# Mutating a nanobody against a Methylophaga magnesium transporter

The target is a magnesium transporter from Methylophaga, and the sequence used here may represent a single domain of it.

Target sequence: MIFLIFTEEGLLEAAEEIEQHQASVWINPTLENNTVIENLSKAGCAISVLLDEIDANNEKAVMQALTHVESQTTDTEIYVELS

The site has two main parts. A target helix presents hydrophobic Met63 and Leu66 among polar Glu59, Lys60, Gln64, Thr67 and Glu70. A loop containing Thr73 and Thr76 then leads into a strand, Glu77 to Glu81, whose backbone is available for hydrogen bonding.

Starting nanobody, numbered sequentially along the chain: EVQLVESGGGLVQPGGSLTLSCAASGFSVSENFMAWYRQAPGKKRELVAGITSHGATVYMDSVKGRFTISRDNAKNSVYLQMNSLRAEDTAVYYCATLFEERDEDDDDLHEYILWGQGTLVTVSS

Backbone model:
Amino acid sequence: MIFLIFTEEGLLEAAEEIEQHQASVWINPTLENNTVIENLSKAGCAISVLLDEIDANNEKAVMQALTHVESQTTDTEIYVELS
Amino acid sequence: EVQLVESGGGLVQPGGSLTLSCAASGFSVSENFMAWYRQAPGKKRELVAGITSHGATVYMDSVKGRFTISRDNAKNSVYLQMNSLRAEDTAVYYCATLFEERDEDDDDLHEYILWGQGTLVTVSS
Repeated sequence: MIFLIFTEEGLLEAAEEIEQHQASVWINPTLENNTVIENLSKAGCAISVLLDEIDANNEKAVMQALTHVESQTTDTEIYVELS
Repeated sequence: EVQLVESGGGLVQPGGSLTLSCAASGFSVSENFMAWYRQAPGKKRELVAGITSHGATVYMDSVKGRFTISRDNAKNSVYLQMNSLRAEDTAVYYCATLFEERDEDDDDLHEYILWGQGTLVTVSS
């Protein structure tokens, strides 16, 4: 199970579910040092940082990010933060 | 010529179900990330569901467990099964893909979103 998270608000909303499932999380670079991410990492969740900052309102950028994330994993479920 | 054509929209009561279809022409749905977006009146267009070339599925949180995306490679089509519909699901639904096209000058690839024309889903009592 993979979560793709773009904003601090989305991270806060999903944090409990991410930890409960021991999910992998892909985040925007500006979230790399967020305390919630540090806590999820300590809880055993895999953390990956996107190469470029993704605006959730940019449909092309979101699709490109999803294609990249999918190419890096064999997981069959990806959840994307609400924009 | 590449094309996406949606169908299956209509009027449905809350709690009802609809199946949307997206027929592709000029390329293979099995080789592309295929997505459903929706746009409600006065709102921006948002990703609803997607299916990767490898069969991984993507959903926005609010439709998880209610909507199911699937692909039929033989019919070159993608489907969105919508169950437990709510008034907030009222929108124009668009089929979309990230499409690559080679520049005639060189090996440069150009990526753009190919959109369908949309199909209207209205959830109302």

The binder meets the helix with residues from its three CDR loops and its framework, while CDR2 also pairs with the strand. All structures and outcomes here are computed rather than measured, so real binding may differ. Each round is compared with the parent, meaning the best design so far.

## 1. Glycine in place of Phe33

This CDR1 mutation is computed to be strongly unfavorable. In the parent, the phenylalanine ring rests against target Met63 and Leu66; with glycine, the binder cannot be placed reliably. Removing the side chain probably leaves a hydrophobic gap and loosens the loop.

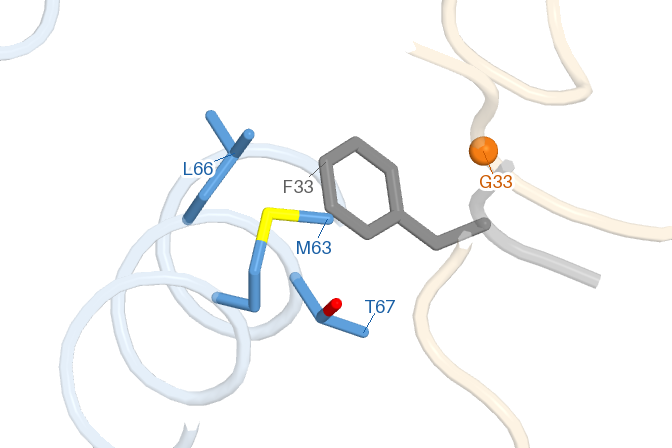
Binder Phe33 (old side chain, gray) changes to glycine (new residue, orange) beside target Met63, Leu66 and Thr67 (blue). Only one of the repeated predictions is pictured each time, with dashes for its possible hydrogen bonds; the description keeps to bonds found in a majority of the models.

## 2. Leucine in place of Phe33

Leucine at the same position is computed to be favorable, and this design becomes the parent. It still lies against target Met63, although the Leu66 contact drops away. The contacts alone do not explain the gain, but a smaller hydrophobic group may fit more easily against the helix.

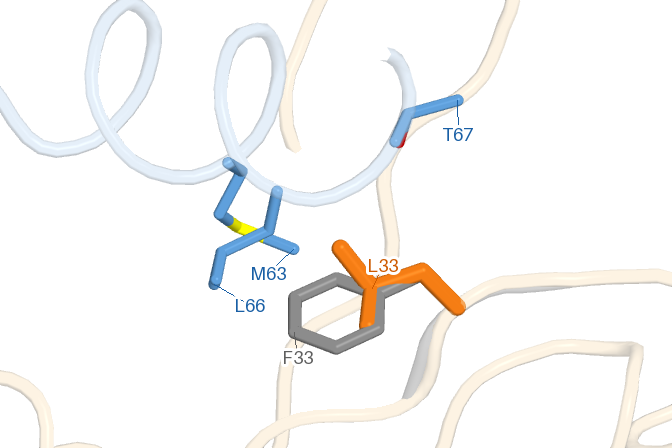
Leucine replaces binder Phe33 near target Met63, Leu66 and Thr67.

## 3. Serine in place of Leu33, lysine in place of Thr57, tryptophan in place of Ile113

Together, these mutations are computed to be very unfavorable. In the parent, Leu33 touches target Met63, Thr57 in CDR2 pairs with the backbone of target Thr76 and Ile78, and Ile113 in CDR3 lies across target Glu59, Lys60 and Met63. The variant yields no dependable complex. Lost hydrophobic contact or crowding by tryptophan could be responsible, but the effects cannot be separated.

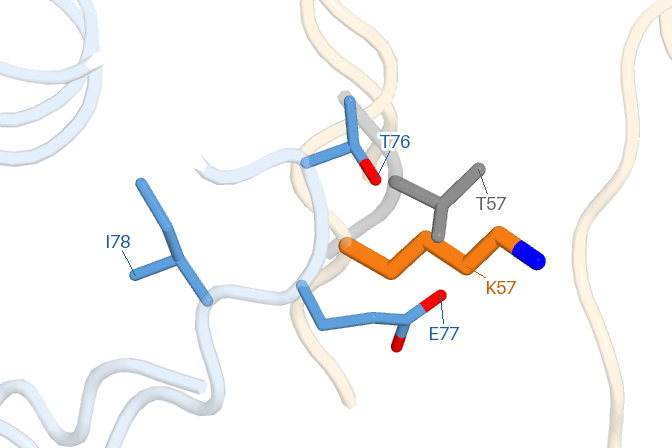
Lysine replaces binder Thr57 near target Thr76, Glu77 and Ile78.

## 4. Arginine in place of Thr52

The computed effect of this CDR2 mutation is unfavorable. Threonine hydrogen-bonds to target Glu70, whereas arginine forms a salt bridge with it. Binder Asp61 gains a backbone bond to target Val80, but binder His54 loses its hydrogen bond to Glu70. The long side chain may disturb its neighbors enough to outweigh the charge pairing.

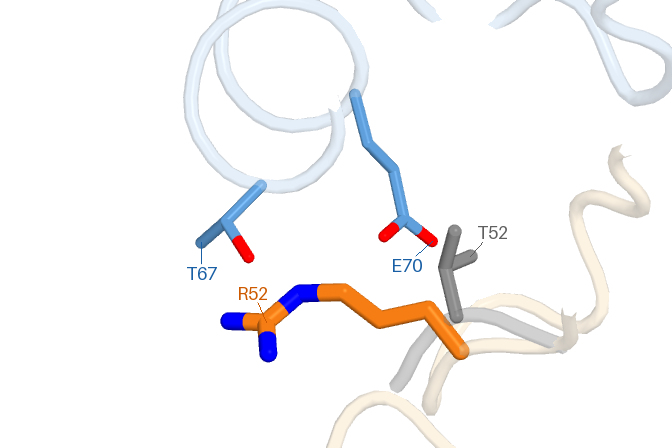
Arginine replaces binder Thr52 near target Thr67 and Glu70.

## 5. Isoleucine in place of Thr57

This mutation is computed to be roughly neutral, so the parent stays. The backbone bonds to target Thr76 and Ile78 persist, while the bond from threonine's hydroxyl to the Thr76 backbone disappears. That hydroxyl appears dispensable.

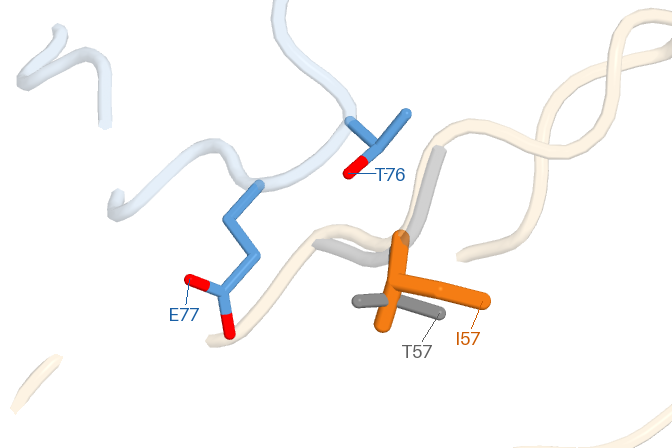
Isoleucine replaces binder Thr57 near target Thr76 and Glu77.

## 6. Lysine in place of Val58

Lysine at this CDR2 position is computed to be highly unfavorable. Valine nestles against target Leu66 and Ile78, where helix meets strand, and the variant has no trustworthy placement. A likely reason is the cost of burying a charge between hydrophobic side chains.

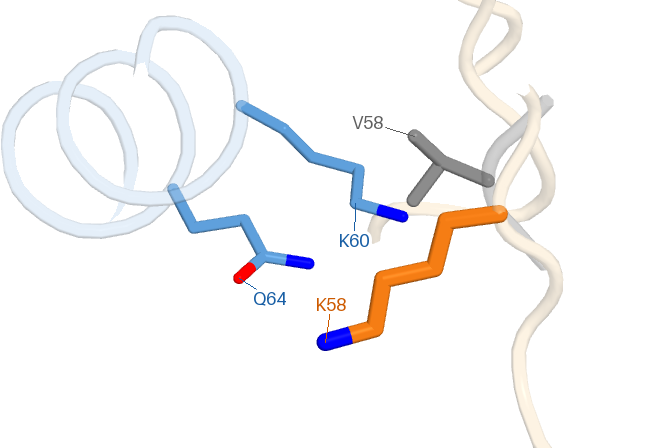
Lysine replaces binder Val58, with the old binder overlaid on the new pose and target Lys60 and Gln64 drawn.

## 7. Asparagine in place of Ser53, methionine in place of Leu98, aspartate in place of Ile113

The combination is computed to be strongly unfavorable. In the parent, Ser53 in CDR2 hydrogen-bonds to target Glu70, Leu98 in CDR3 touches target Met63 and Gln64, and Ile113 covers target Glu59, Lys60 and Met63. The new complex is too uncertain for its contacts to be read. Aspartate might be repelled by Glu59, though any of the mutations could contribute.

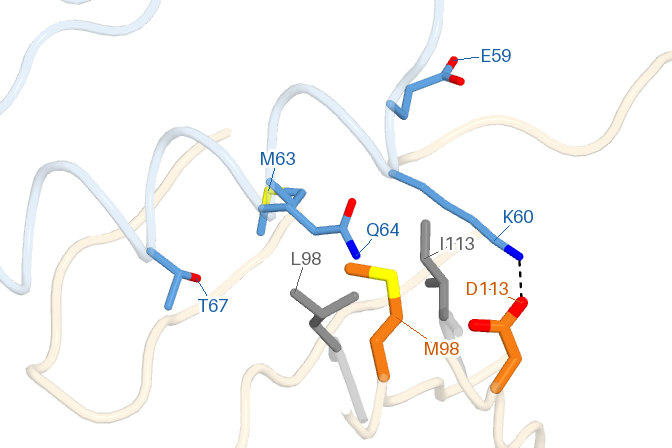
Methionine and aspartate replace binder Leu98 and Ile113 near target Glu59, Lys60, Met63 and Gln64.

## 8. Isoleucine in place of Leu98

Little difference is computed, and leucine is retained. Both isomers contact target Met63 and Gln64, suggesting some tolerance of shape here. Elsewhere, binder Asp61 comes close to the similarly charged target Glu81.

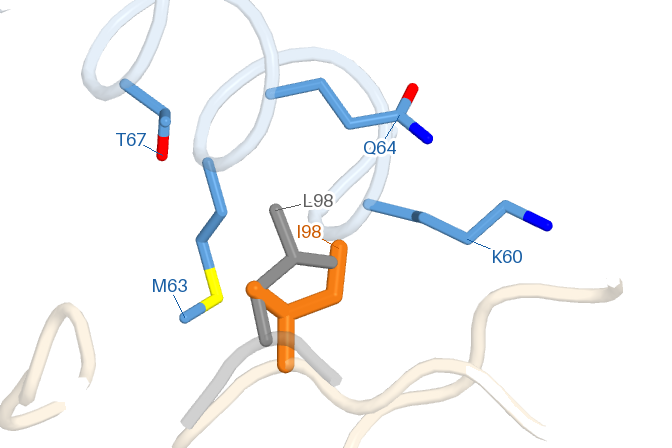
Isoleucine replaces binder Leu98 near target Lys60, Met63, Gln64 and Thr67.

## 9. Glutamate in place of Asp105

This CDR3 mutation is computed to be essentially neutral and is not kept. Neither residue makes a lasting contact with the target, and the charge is unchanged.

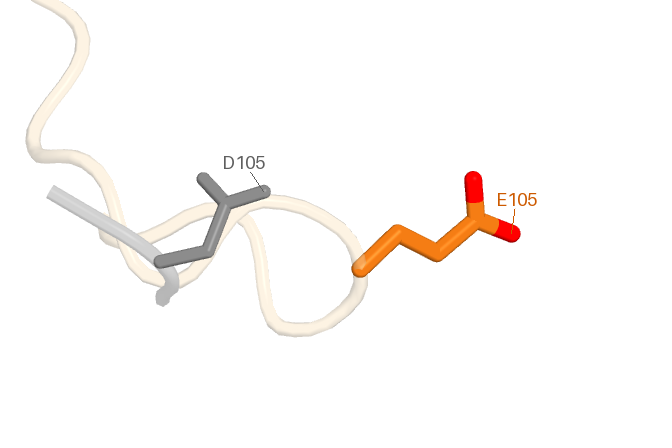
Glutamate replaces binder Asp105, with the old binder overlaid on the new pose and no target residue near enough to draw.

## 10. Asparagine in place of Ser53, leucine in place of Val58, glutamine in place of Tyr59

These CDR2 mutations are computed to be unfavorable as a group. Asparagine only grazes target Glu70, where serine makes hydrogen bonds. Leucine keeps the contacts with target Leu66 and Ile78 and adds Val80. Glutamine still touches target Tyr79 but lacks tyrosine's backbone bonds to Ile78 and Val80. The lost hydrogen bonds plausibly outweigh the added packing, although no single mutation can be blamed.

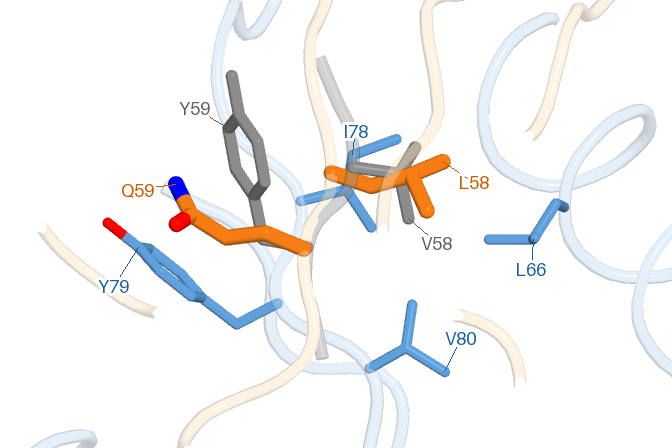
Leucine and glutamine replace binder Val58 and Tyr59 near target Leu66, Ile78, Tyr79 and Val80.

## 11. Leucine in place of Thr57

Leucine here is computed to be strongly favorable, and it joins Leu33 in the new parent. Like isoleucine, it keeps the backbone pairing with target Thr76 and Ile78 and gives up the hydroxyl bond. Binder Asp61 gains a backbone bond to target Val80, while also approaching the negative charge of Glu81.

Unlike threonine and isoleucine, leucine does not branch at its beta carbon, which may let the paired strands settle differently. The Val80 bond also appears in round 4, however, so it is unlikely to be the whole explanation.

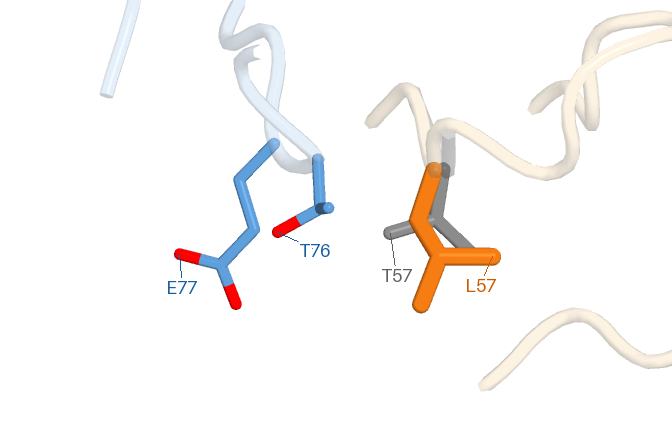
Leucine replaces binder Thr57 near target Thr76 and Glu77.

## 12. Arginine in place of His54, isoleucine in place of Ala56, valine in place of Ile113

This set is computed to be favorable, and all three mutations pass into the parent. In CDR2, histidine engages only target Glu70, whereas arginine hydrogen-bonds to the backbone of both Glu70 and Thr73. Isoleucine extends alanine's contact with target Thr76 to Glu70, Glu77 and Ile78. Valine keeps target Lys60 and Met63 but loses Glu59, and binder Leu33 picks up target Thr67. Broader CDR2 contact may account for the gain, but this round does not isolate it.

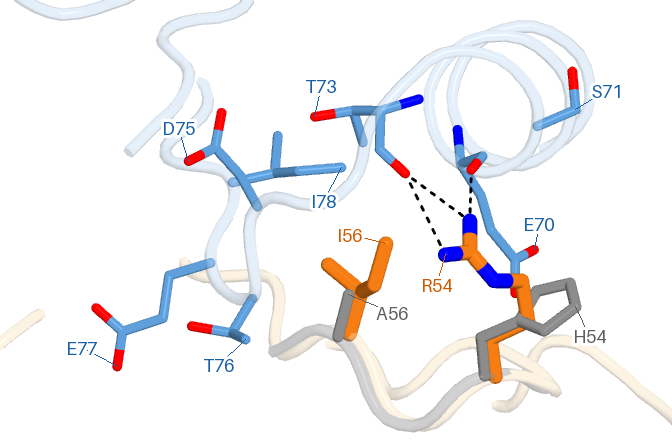
Arginine and isoleucine replace binder His54 and Ala56 near target Glu70, Thr73, Thr76, Glu77 and Ile78.

## 13. Glutamate in place of Arg102

Reversing this CDR3 charge is computed to have little effect, and the parent is unchanged. Neither side chain engages the target steadily, which probably explains the indifference.

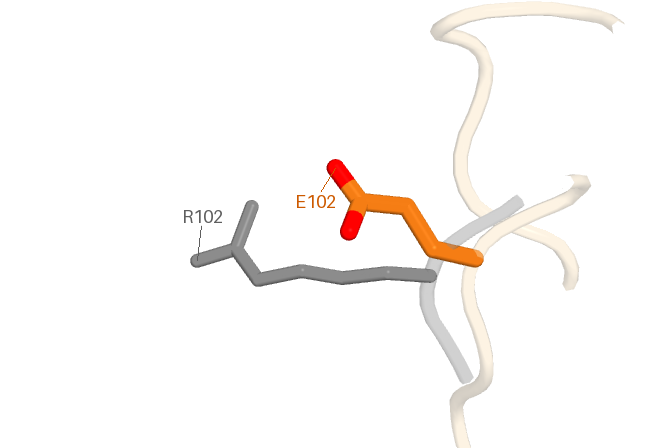
Glutamate replaces binder Arg102, with no target residue near enough to draw.

## 14. Glutamine in place of Leu57

Glutamine is computed to be unfavorable. The backbone bonds to target Thr76 and Ile78 remain, so the contacts offer no explanation. Since glutamine also lacks a beta branch, leucine's advantage may depend on shape and hydrophobicity together.

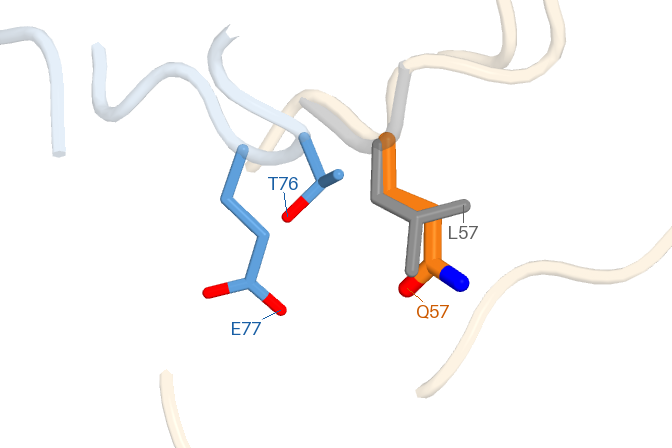
Glutamine replaces binder Leu57 near target Thr76 and Glu77.

## 15. Valine in place of Arg54

The computed result is unfavorable. Arginine's hydrogen bonds to target Glu70 and Thr73 vanish, and valine merely brushes Glu70. Backbone carbonyls at the end of a helix often accept hydrogen bonds, which a short nonpolar side chain cannot supply.

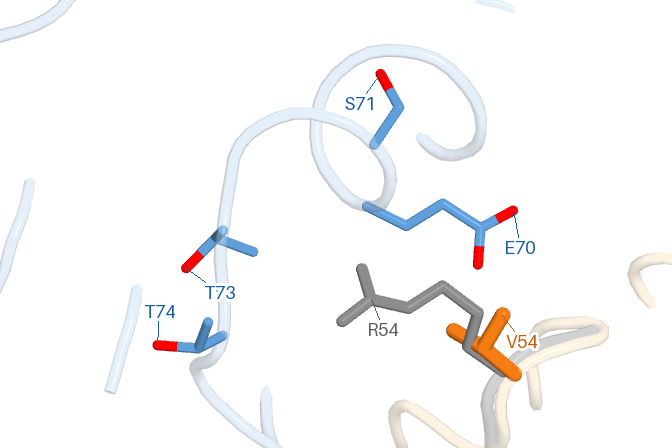
Valine replaces binder Arg54 near target Glu70, Ser71, Thr73 and Thr74.

## 16. Threonine in place of Gly55, arginine in place of Ile56, glutamine in place of Val113

These mutations are computed to be unfavorable by a wide margin. Threonine in CDR2, like glycine, only skims target Thr76. Arginine bonds to the backbone of target Thr73 and Asp75 but gives up isoleucine's packing against Glu77 and Ile78. Glutamine keeps target Lys60 and Met63 and adds Glu59. Meanwhile, binder Arg54 loses its bonds to the backbone of target Glu70 and Thr73. The two arginines may compete for the same loop, though the individual effects are unresolved.

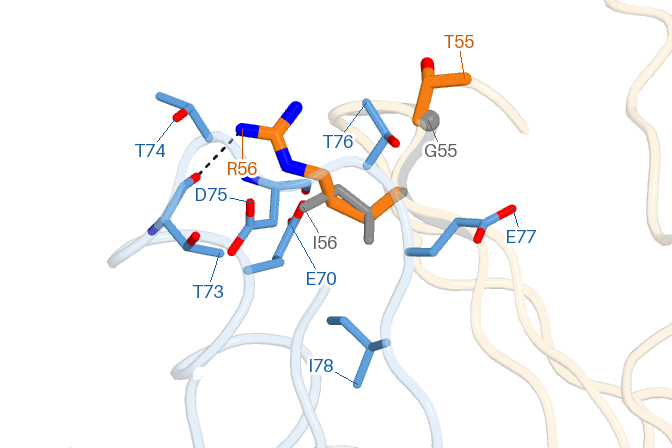
Threonine and arginine replace binder Gly55 and Ile56 near target Glu70 and Thr73 through Ile78.

## What this target wants from a binder

The best design comes from round 12 and is computed to be far more favorable than the start, with a confidently predicted interface. It carries Leu33, Arg54, Ile56, Leu57 and Val113.

Final sequence: EVQLVESGGGLVQPGGSLTLSCAASGFSVSENLMAWYRQAPGKKRELVAGITSRGILVYMDSVKGRFTISRDNAKNSVYLQMNSLRAEDTAVYYCATLFEERDEDDDDLHEYVLWGQGTLVTVSS

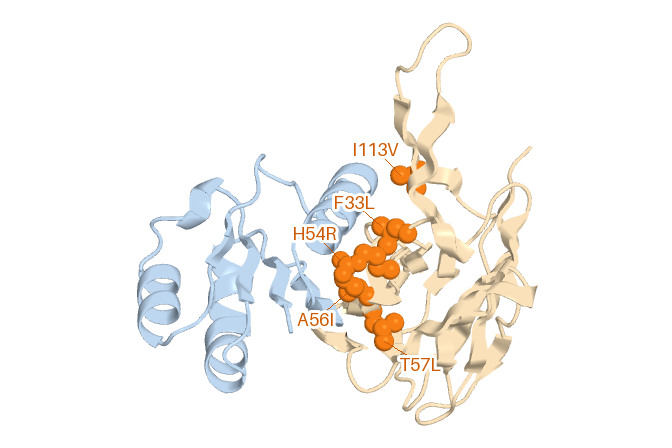
The final complex has the target in pale blue and the binder in pale orange, with side chains that differ from the start as orange spheres.

Along the target helix, the predictions favor medium-sized hydrophobic side chains at binder positions 33, 98 and 113, gathered around target Met63. Binder Val58 covers target Leu66 and Ile78. The framework adds salt bridges, untested here, from Arg45 to target Glu59 and from Lys64 to target Glu17.

In CDR2, they favor small hydrogen-bonding residues at positions 52 and 53 facing target Glu70, and a long donor at 54 reaching the target backbone. Isoleucine at 56 supplies packing, and leucine is the preferred residue among those tried at 57. The backbones of binder residues 57, 59 and 61 pair with target Thr76, Ile78 and Val80.

The predictions argue against removing the side chain at binder position 33, and against arginine at 52, valine at 54, glutamine at 57 or lysine at 58. The mutations at 102 and 105, away from the interface, offer little. New polar contacts deserve caution when they displace existing hydrogen bonds around target Glu70.